Biochemist: The target is a response regulatory domain-containing protein from Betaproteobacteria: MLVDDNEADNVFHEIMIRRAGFTGDVLIFDNGVDALDFMRQDQLRLPTCIFLDINMPMLDGFEVAIQAAPLLEGRDTTVLVMLTSSGSPQDRERAAQIPVISGYVTKPLAAALVRDMLAA

The starting nanobody is: QVQLVESGGGLVQAGGSLRLSCAASERNFDINAMGWFRQAPGKEREFVAAINLILGKTDYADSVKGRFTISRDNNKNTISLQMNSLKPEDTAVYYCAASYFFRDLRRESRYHHWGQGTQVTVSS

Predicted starting complex, target first:
């Protein structure tokens, strides 16, 4: 699941996910509101990795993560990872303090990194 | 590719101490946690200790709490495990591991890179 208002980033990251050998569904949302609505209606019944950008209009990535927390509670097969251009130590530390956020990765998402995550 | 190299293993008498080290072959800013696991002969590999590299928070298996201390080097690509008051039941191959995640670090599935392991033998 990719949540990012940048279309070029979404296209690039989908390509990298496919290059890593992932053959499942890649869900793309260009805003946090639509992503949250999907989580409320659909139960994310498959193992899911959510890549979430910080800088988005209306709801930023941290606000999306905080609102997603009750929707993802008890879902052991779902992980939420920040995928952002921000290299800020402050943003990384904030992410580490938010329980629903499992990881923090800087753009661009490399196929090698996705492959490492899939192999686990 | 991140490669992890353990060092510091060996033979020690019960009650003794050892310090294990784990160095990453290259700096990877997306590695957010590191940890130690161990496997005794005929047993499953078990969690020993982990450190969140962002916040410095540590976690320990109950069996080693108070005896083992995980720490990171200020240069950040090396972690250490100080093992005090060693017991024969601590005898195992010790593995270093690295994770892109910083949560649920007791689970092996959270770790994406593994070292080759170093033998620790504690004699009675």
């Amino acid at each position: 699941m990719l949540v990012d208002d940048n279309e070029a980033d979404n296209v690039f990251h989908e390509i990298m996910i496919r290059r890593a050998g992932f053959t499942g569904d890649v869900l793309i949302f260009d805003n946090g509101v639509d992503a949250l609505d999907f989580m409320r209606q659909d139960q994310l019944r498959l193992p899911t990795c959510i890549f979430l950008d910080i800088n988005m209009p209306m709801l930023d990535g941290f606000e999306v993560a905080i609102q997603a927390a009750p929707l993802l509670e008890g879902r052991d097969t779902t992980v939420l990872v920040m995928l952002t251009s921000s290299g800020s130590p402050q943003d990384r530390e904030r992410a580490a303090q938010i329980p629903v956020i499992s990881g923090y990765v800087t753009k661009p998402l490399a196929a090698a990194l996705v492959r490492d995550m899939l192999a686990a | 590719q991140v490669q992890l190299v353990e060092s510091g293993g060996g033979l020690v008498q019960a009650g003794g101490s050892l310090r294990l080290s784990c160095a990453a072959s290259e700096r990877n800013f997306d590695i957010n946690a590191m940890g130690w696991f161990r496997q005794a002969p005929g047993k499953e590999r078990e969690f020993v200790a982990a450190i969140n590299l962002i916040l410095g928070k540590t976690d320990y298996a109950d069996s080693v709490k108070g005896r083992f201390t995980i720490s990171r080097d200020n240069n950040k690509n090396t972690i250490s495990l100080q093992m005090n008051s060693l017991k024969p039941e601590d005898t195992a191959v010790y593995y270093c591991a690295a994770s892109y995640f910083f949560r649920d670090l007791r689970r092996e599935s959270r770790y994406h890179h593994w070292g080759q392991g170093t033998q620790v033998t504690v004699s009675s």

Structural biologist: Nothing is measured in a lab: the structures are computed, and each effect reflects how a prediction model rates the interface.

Biochemist: Numbering sequentially along each chain, what does Phe102Tyr + Tyr111Trp do in the nanobody's CDR3?

Structural biologist: Phe102 lies against target Ala95, Ala96 and Ile101 through Gly103, pairing backbones with Ser102, while Tyr111 grazes target Ala120. The design is predicted to bind worse. Tyr102 adds hydrogen bonds to the Ala95 and Ala96 backbones, and Trp111 stays peripheral. Burying a hydroxyl may cost more than those bonds repay, though neither mutation is isolated.

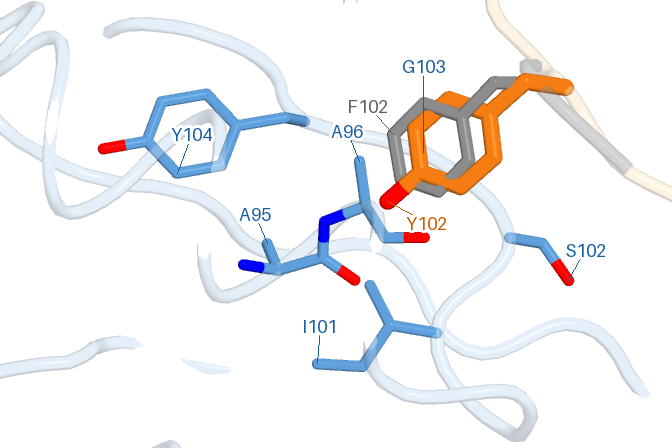
Phe102Tyr near target Ala95, Ala96 and Ser102, with the old side chain gray, the new one orange and target residues blue. Each close-up shows one of several predicted models, with close polar atoms joined by dashes; a bond that most other predictions lack is treated as absent in the text.

Biochemist: What about Leu55Phe + Phe102Lys?

Structural biologist: Leu55, in CDR2, rests on the target helix at Ala96 and Gln97, beside Phe102's site. Predicted affinity falls sharply, and no reliable binding geometry emerges. A charged lysine probably suits that largely nonpolar site poorly, but the bulkier Phe55 could contribute.

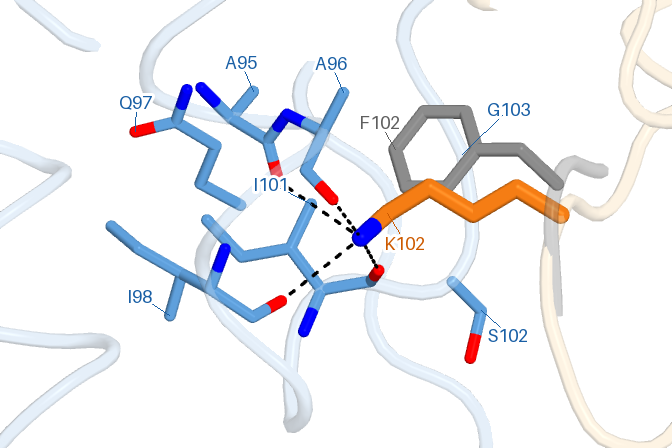
Phe102Lys with target Ala95, Ala96 and Ile101.

Biochemist: And Phe102Met + His112Ile + His113Arg?

Structural biologist: Besides Phe102, this replaces CDR3 histidines that both touch target Asp116, with His112 also reaching Met117 and Ala120. It is predicted to bind worse, so the starting nanobody remains the running best. Its placement is too uncertain to show which mutation hurts.

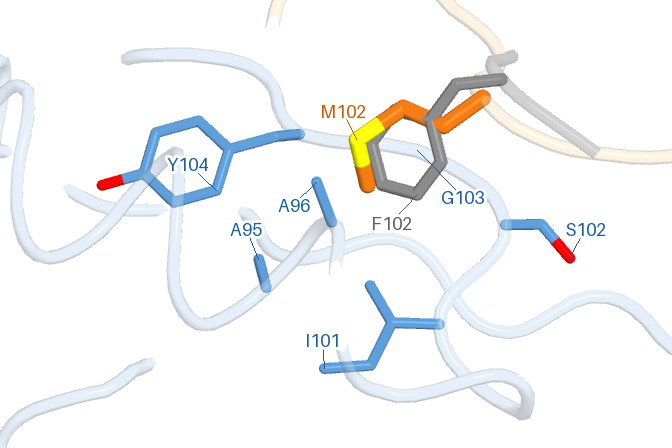
Phe102Met beside target Ala96, Ile101 and Gly103.

Biochemist: How does Asp30Phe + Asn52Tyr fare?

Structural biologist: Asp30, in CDR1, contacts target Val105 and Leu113 and hydrogen-bonds to the Thr106 backbone. Asn52, in CDR2, has no consistent partner. Predicted affinity drops steeply, leaving no dependable pose. Phenylalanine's side chain cannot make that hydrogen bond, and either new ring might crowd the interface.

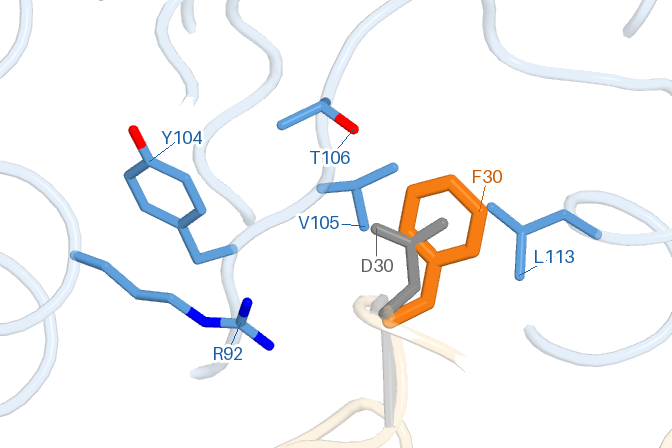
Asp30Phe near target Val105, Thr106 and Leu113.

Biochemist: What happens with Phe29Asp + Phe101Leu?

Structural biologist: Phe29, in CDR1, hydrogen-bonds through its backbone to target Arg92. Phe101, in CDR3, touches target Val79, Val81, Ser102 and Met117. Predicted affinity rises, making this the running best. Asp29 keeps the backbone bond, while Leu101 touches just Val79 and Ser102. A negative charge near Arg92 may help, or leucine may fit more easily; their effects cannot be separated.

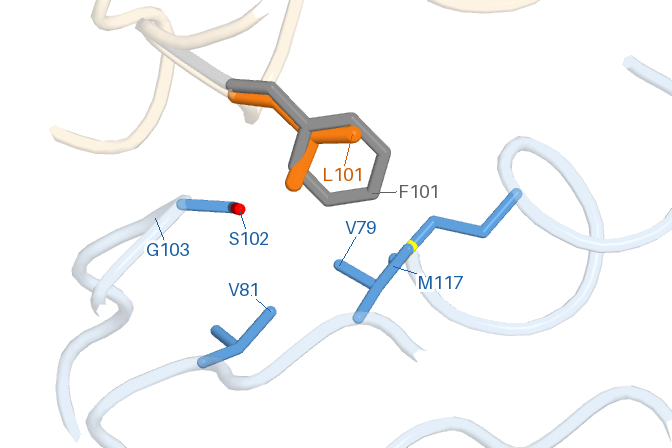
Phe101Leu with target Val79, Val81, Ser102 and Met117.

Biochemist: From there, what does Asn52Ile + Tyr100Trp do?

Structural biologist: Asn52 now brushes target Ala96, and CDR3's Tyr100 lies against target Leu113 and Asp116, hydrogen-bonding to the latter. This design is predicted to bind worse. Ile52 remains marginal, while Trp100 reaches target Val81, Val105, Leu113 and Met117 but leaves Asp116. The added nonpolar contact apparently fails to offset the lost hydrogen bond and some lost packing elsewhere.

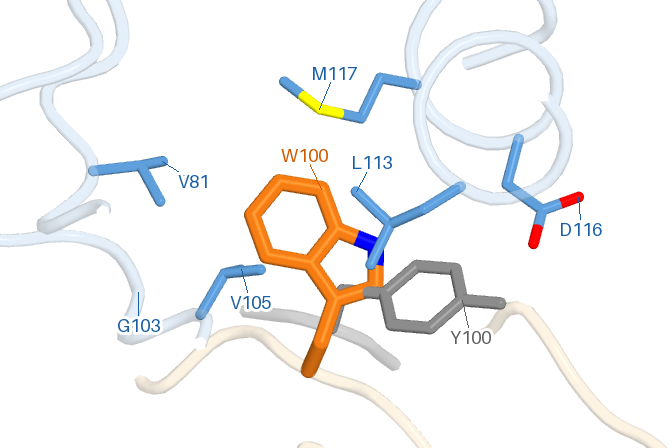
Tyr100Trp among target Val81, Val105, Leu113, Asp116 and Met117.

Biochemist: What about Asp30Asn + Leu55Thr?

Structural biologist: Asp30 hydrogen-bonds to both backbone and side chain of target Thr106, and Leu55 covers target Glu93, Ala96 and Gln97. Predicted affinity is about unchanged, so neither mutation is kept. Asn30 preserves aspartate's contacts, whereas Thr55 only skims Ala96. Leucine's packing seems dispensable here, unless Asn30 compensates for it.

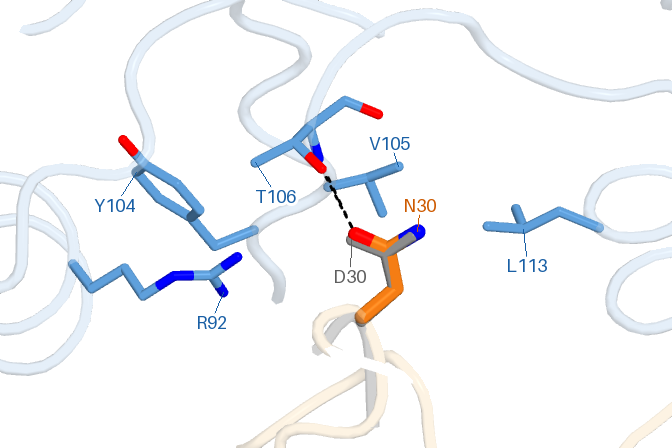
Asp30Asn beside target Val105, Thr106 and Leu113.

Biochemist: And Asn32Phe + Leu55Phe + Arg103Phe?

Structural biologist: Leu55 sits on the target helix, and the others hydrogen-bond to target backbone: CDR1's Asn32 at Tyr104, and CDR3's Arg103 at Ala96, Ile98 and Ile101. The design is predicted to bind far worse and cannot be placed confidently. Losing those bonds is a plausible cause, since phenylalanine rings cannot replace them.

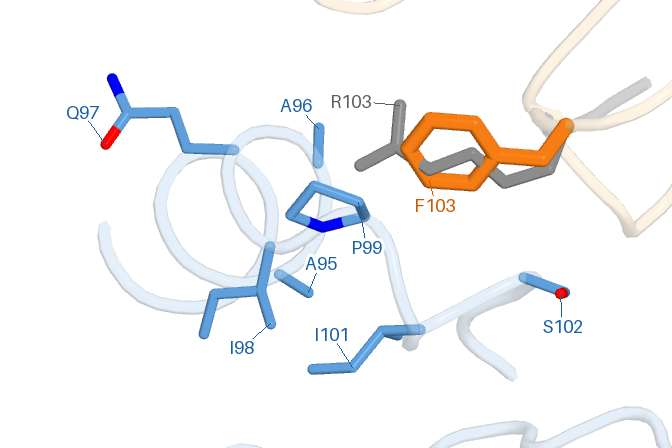
Arg103Phe near target Ala96, Ile98, Pro99 and Ile101.

Biochemist: What comes of Leu55Gly + Leu101Asn + Asp104Pro?

Structural biologist: Leu55 meets the helix, Leu101 touches target Val79 and Ser102, and CDR3's Asp104 makes no lasting contact. There is a large fall in predicted affinity, with no clear pose. Removing both leucines sacrifices nonpolar surface, and glycine and proline may also alter the loops' shapes.

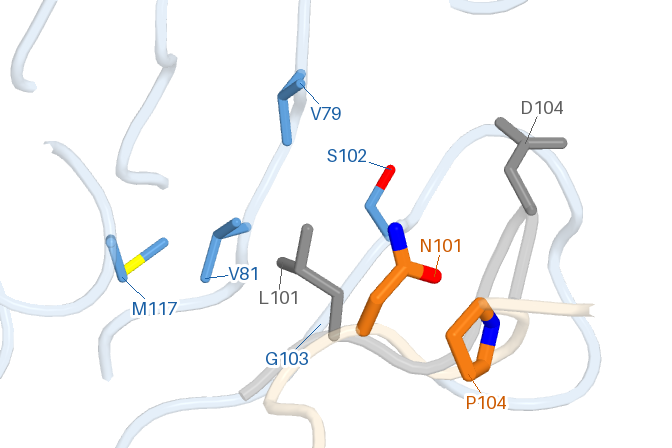
Leu101Asn + Asp104Pro with target Val79, Val81 and Ser102.

Biochemist: How about Tyr100Trp + Phe102Lys + Tyr111Phe?

Structural biologist: Tyr100 bonds to target Asp116, Phe102 occupies the site between target Ala96 and Gly103, and Tyr111 hardly reaches target Ala120. Predicted binding is much worse, and the geometry is unresolved. Trp100 and Lys102 each appear in earlier losses, which suggests the missing hydrogen bond and a buried charge as causes.

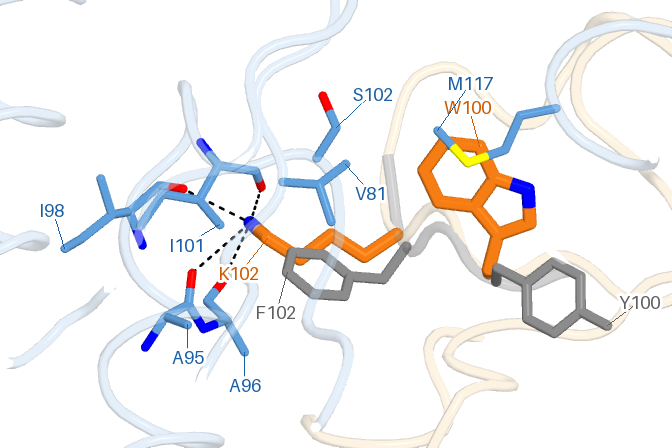
Tyr100Trp + Phe102Lys near target Val81, Ala96, Ile101 and Met117.

Biochemist: What does Asp30Asn + Phe102Met + Tyr111Ile give?

Structural biologist: Asp30 holds target Thr106, Phe102 fills its site by target Ala95 and Ala96, and Tyr111 grazes target Ala120. The design is predicted to bind better and becomes the running best. Asn30 and Ile111 keep their predecessors' contacts. Met102 gives up Ala95 but retains the other packing and the backbone bond to target Ser102. Flexible, nonpolar methionine may fit well, but it also appears in a losing combination, so the credit is uncertain.

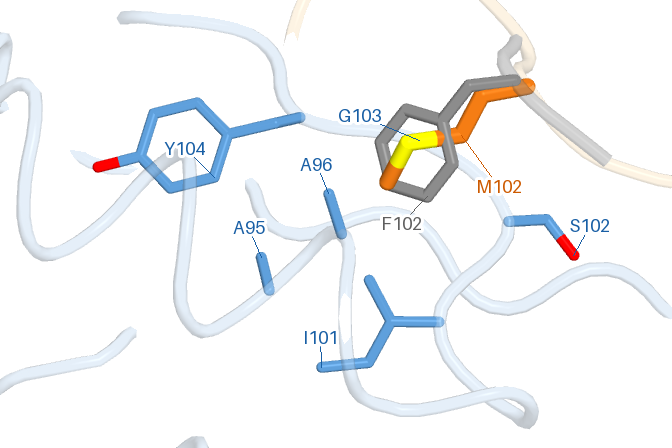
Phe102Met with target Ala95, Ala96, Ser102 and Gly103.

Biochemist: And Lys57Ser + Glu108Arg on that background?

Structural biologist: Neither Lys57 in CDR2 nor Glu108 in CDR3 touches the target consistently. Predicted affinity rises, and both mutations join the running best. The new residues make no steady contact either, and the only contact changes are losses, including Met102's with target Ile101. The contacts do not explain this gain.

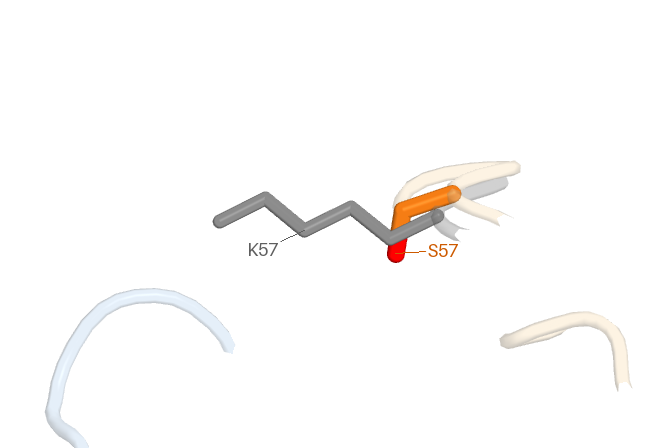
Lys57Ser, with no target residue close enough to draw.

Biochemist: What happens with Ile54Gly + Leu55Ile + Ile111Ser?

Structural biologist: CDR2's Ile54 leans on target Arg92, Glu93 and Ala96, next to Leu55 on the same helix, while Ile111 brushes target Ala120. Predicted affinity falls a long way, without a trustworthy pose. Since the Thr55 design holds level despite shedding packing, losing Ile54's side chain is the likelier cause, though it is not isolated.

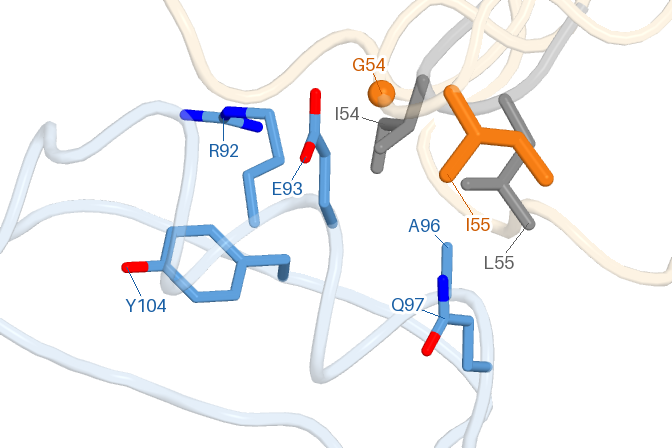
Ile54Gly + Leu55Ile beside target Arg92, Glu93, Ala96 and Gln97.

Biochemist: How does Leu55His + Tyr100Phe fare?

Structural biologist: Leu55 covers target Glu93, Ala96 and Gln97, and Tyr100 contacts target Leu113 and bonds to Asp116. The pair is predicted to bind far worse, with no settled placement. Phenylalanine, like tryptophan, lacks tyrosine's hydroxyl, which again points toward the Asp116 bond, although His55 may share the blame.

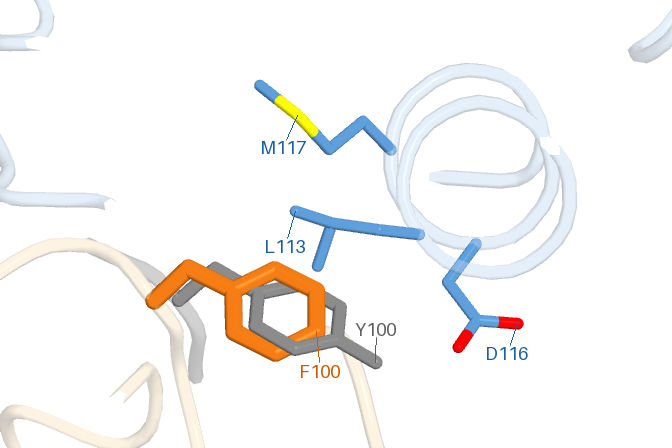
Tyr100Phe near target Leu113, Asp116 and Met117.

Biochemist: What about Asn32Leu + Leu55Thr + Met102Phe?

Structural biologist: Asn32 bonds to the target's Tyr104 backbone, Leu55 lies on the helix, and Met102 touches target Ala96, Ser102 and Gly103. Predicted affinity falls sharply. Leu32 meets target Gly103 and Tyr104 without a hydrogen bond, Thr55 only skims the helix, and Phe102 regains its earlier contacts. Binder Asn30 also loses target Val105 and its bond to the Thr106 side chain. With Thr55 and Phe102 tolerated earlier, Leu32 is the main suspect, perhaps loosening CDR1 from the target strand.

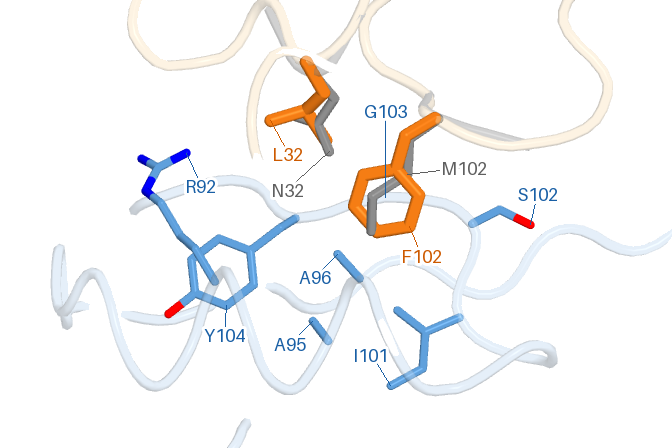
Asn32Leu + Met102Phe with target Ala96, Gly103 and Tyr104.

Biochemist: And Leu55Tyr + Leu101Val?

Structural biologist: Leu55 contacts target Glu93, Ala96 and Gln97, while Leu101 now touches only target Ser102. This design is predicted to bind much worse. Tyr55 keeps Ala96 and Gln97, and Val101 keeps Ser102, so the contacts hardly explain so large a loss. Tyrosine's bulk or valine's branching near the backbone might strain a loop.

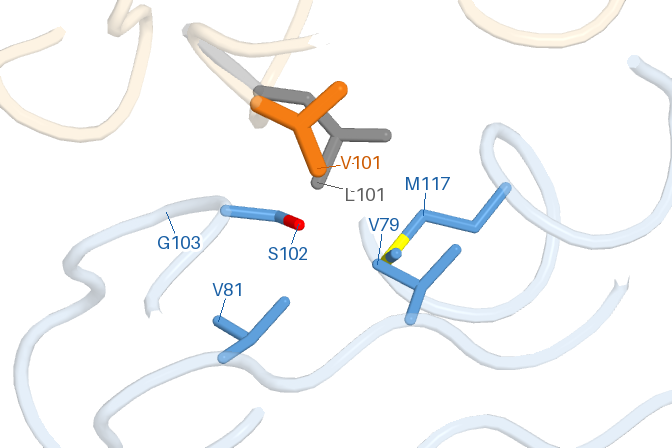
Leu101Val near target Val79, Val81 and Ser102.

Biochemist: Which design is best overall?

Structural biologist: The one carrying Phe29Asp + Asp30Asn + Lys57Ser + Phe101Leu + Phe102Met + Glu108Arg + Tyr111Ile. It is predicted to bind far better than the start, with moderate confidence in the modelled interface.

Its sequence is: QVQLVESGGGLVQAGGSLRLSCAASERNDNINAMGWFRQAPGKEREFVAAINLILGSTDYADSVKGRFTISRDNNKNTISLQMNSLKPEDTAVYYCAASYLMRDLRRRSRIHHWGQGTQVTVSS

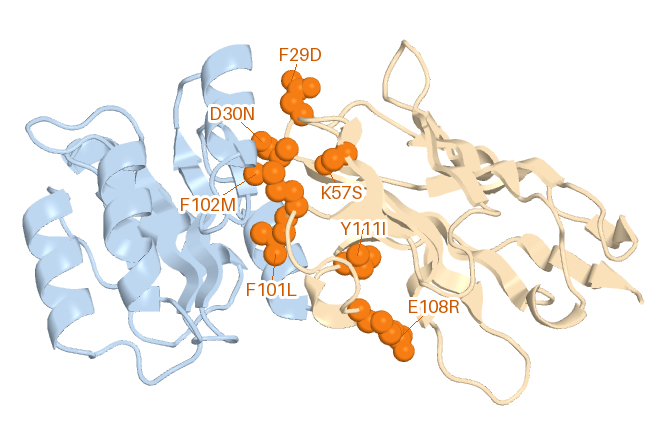
The whole final complex, with the target pale blue, the binder pale orange and side chains that differ from the start as orange spheres.

Biochemist: So what does this target want from a binder?

Structural biologist: The predictions favor polar side chains that reach the target's backbone: binder Asn30 or Asp30 at Thr106, Asn32 at Tyr104, and Arg103 at Ala96, Ile98 and Ile101. They also favor binder Tyr100 hydrogen-bonding to target Asp116, with His112 and His113 alongside. For packing, they prefer methionine or phenylalanine at binder position 102, backbone-paired with target Ser102, leucine at 101, and Ile54 and Leu55 against the target helix.

Designs fare worse with lysine or tyrosine at binder position 102, rings at 55, glycine at 54, or nonpolar replacements for the hydrogen-bonding side chains. Each of these preferences is inferred from mutations made in combination.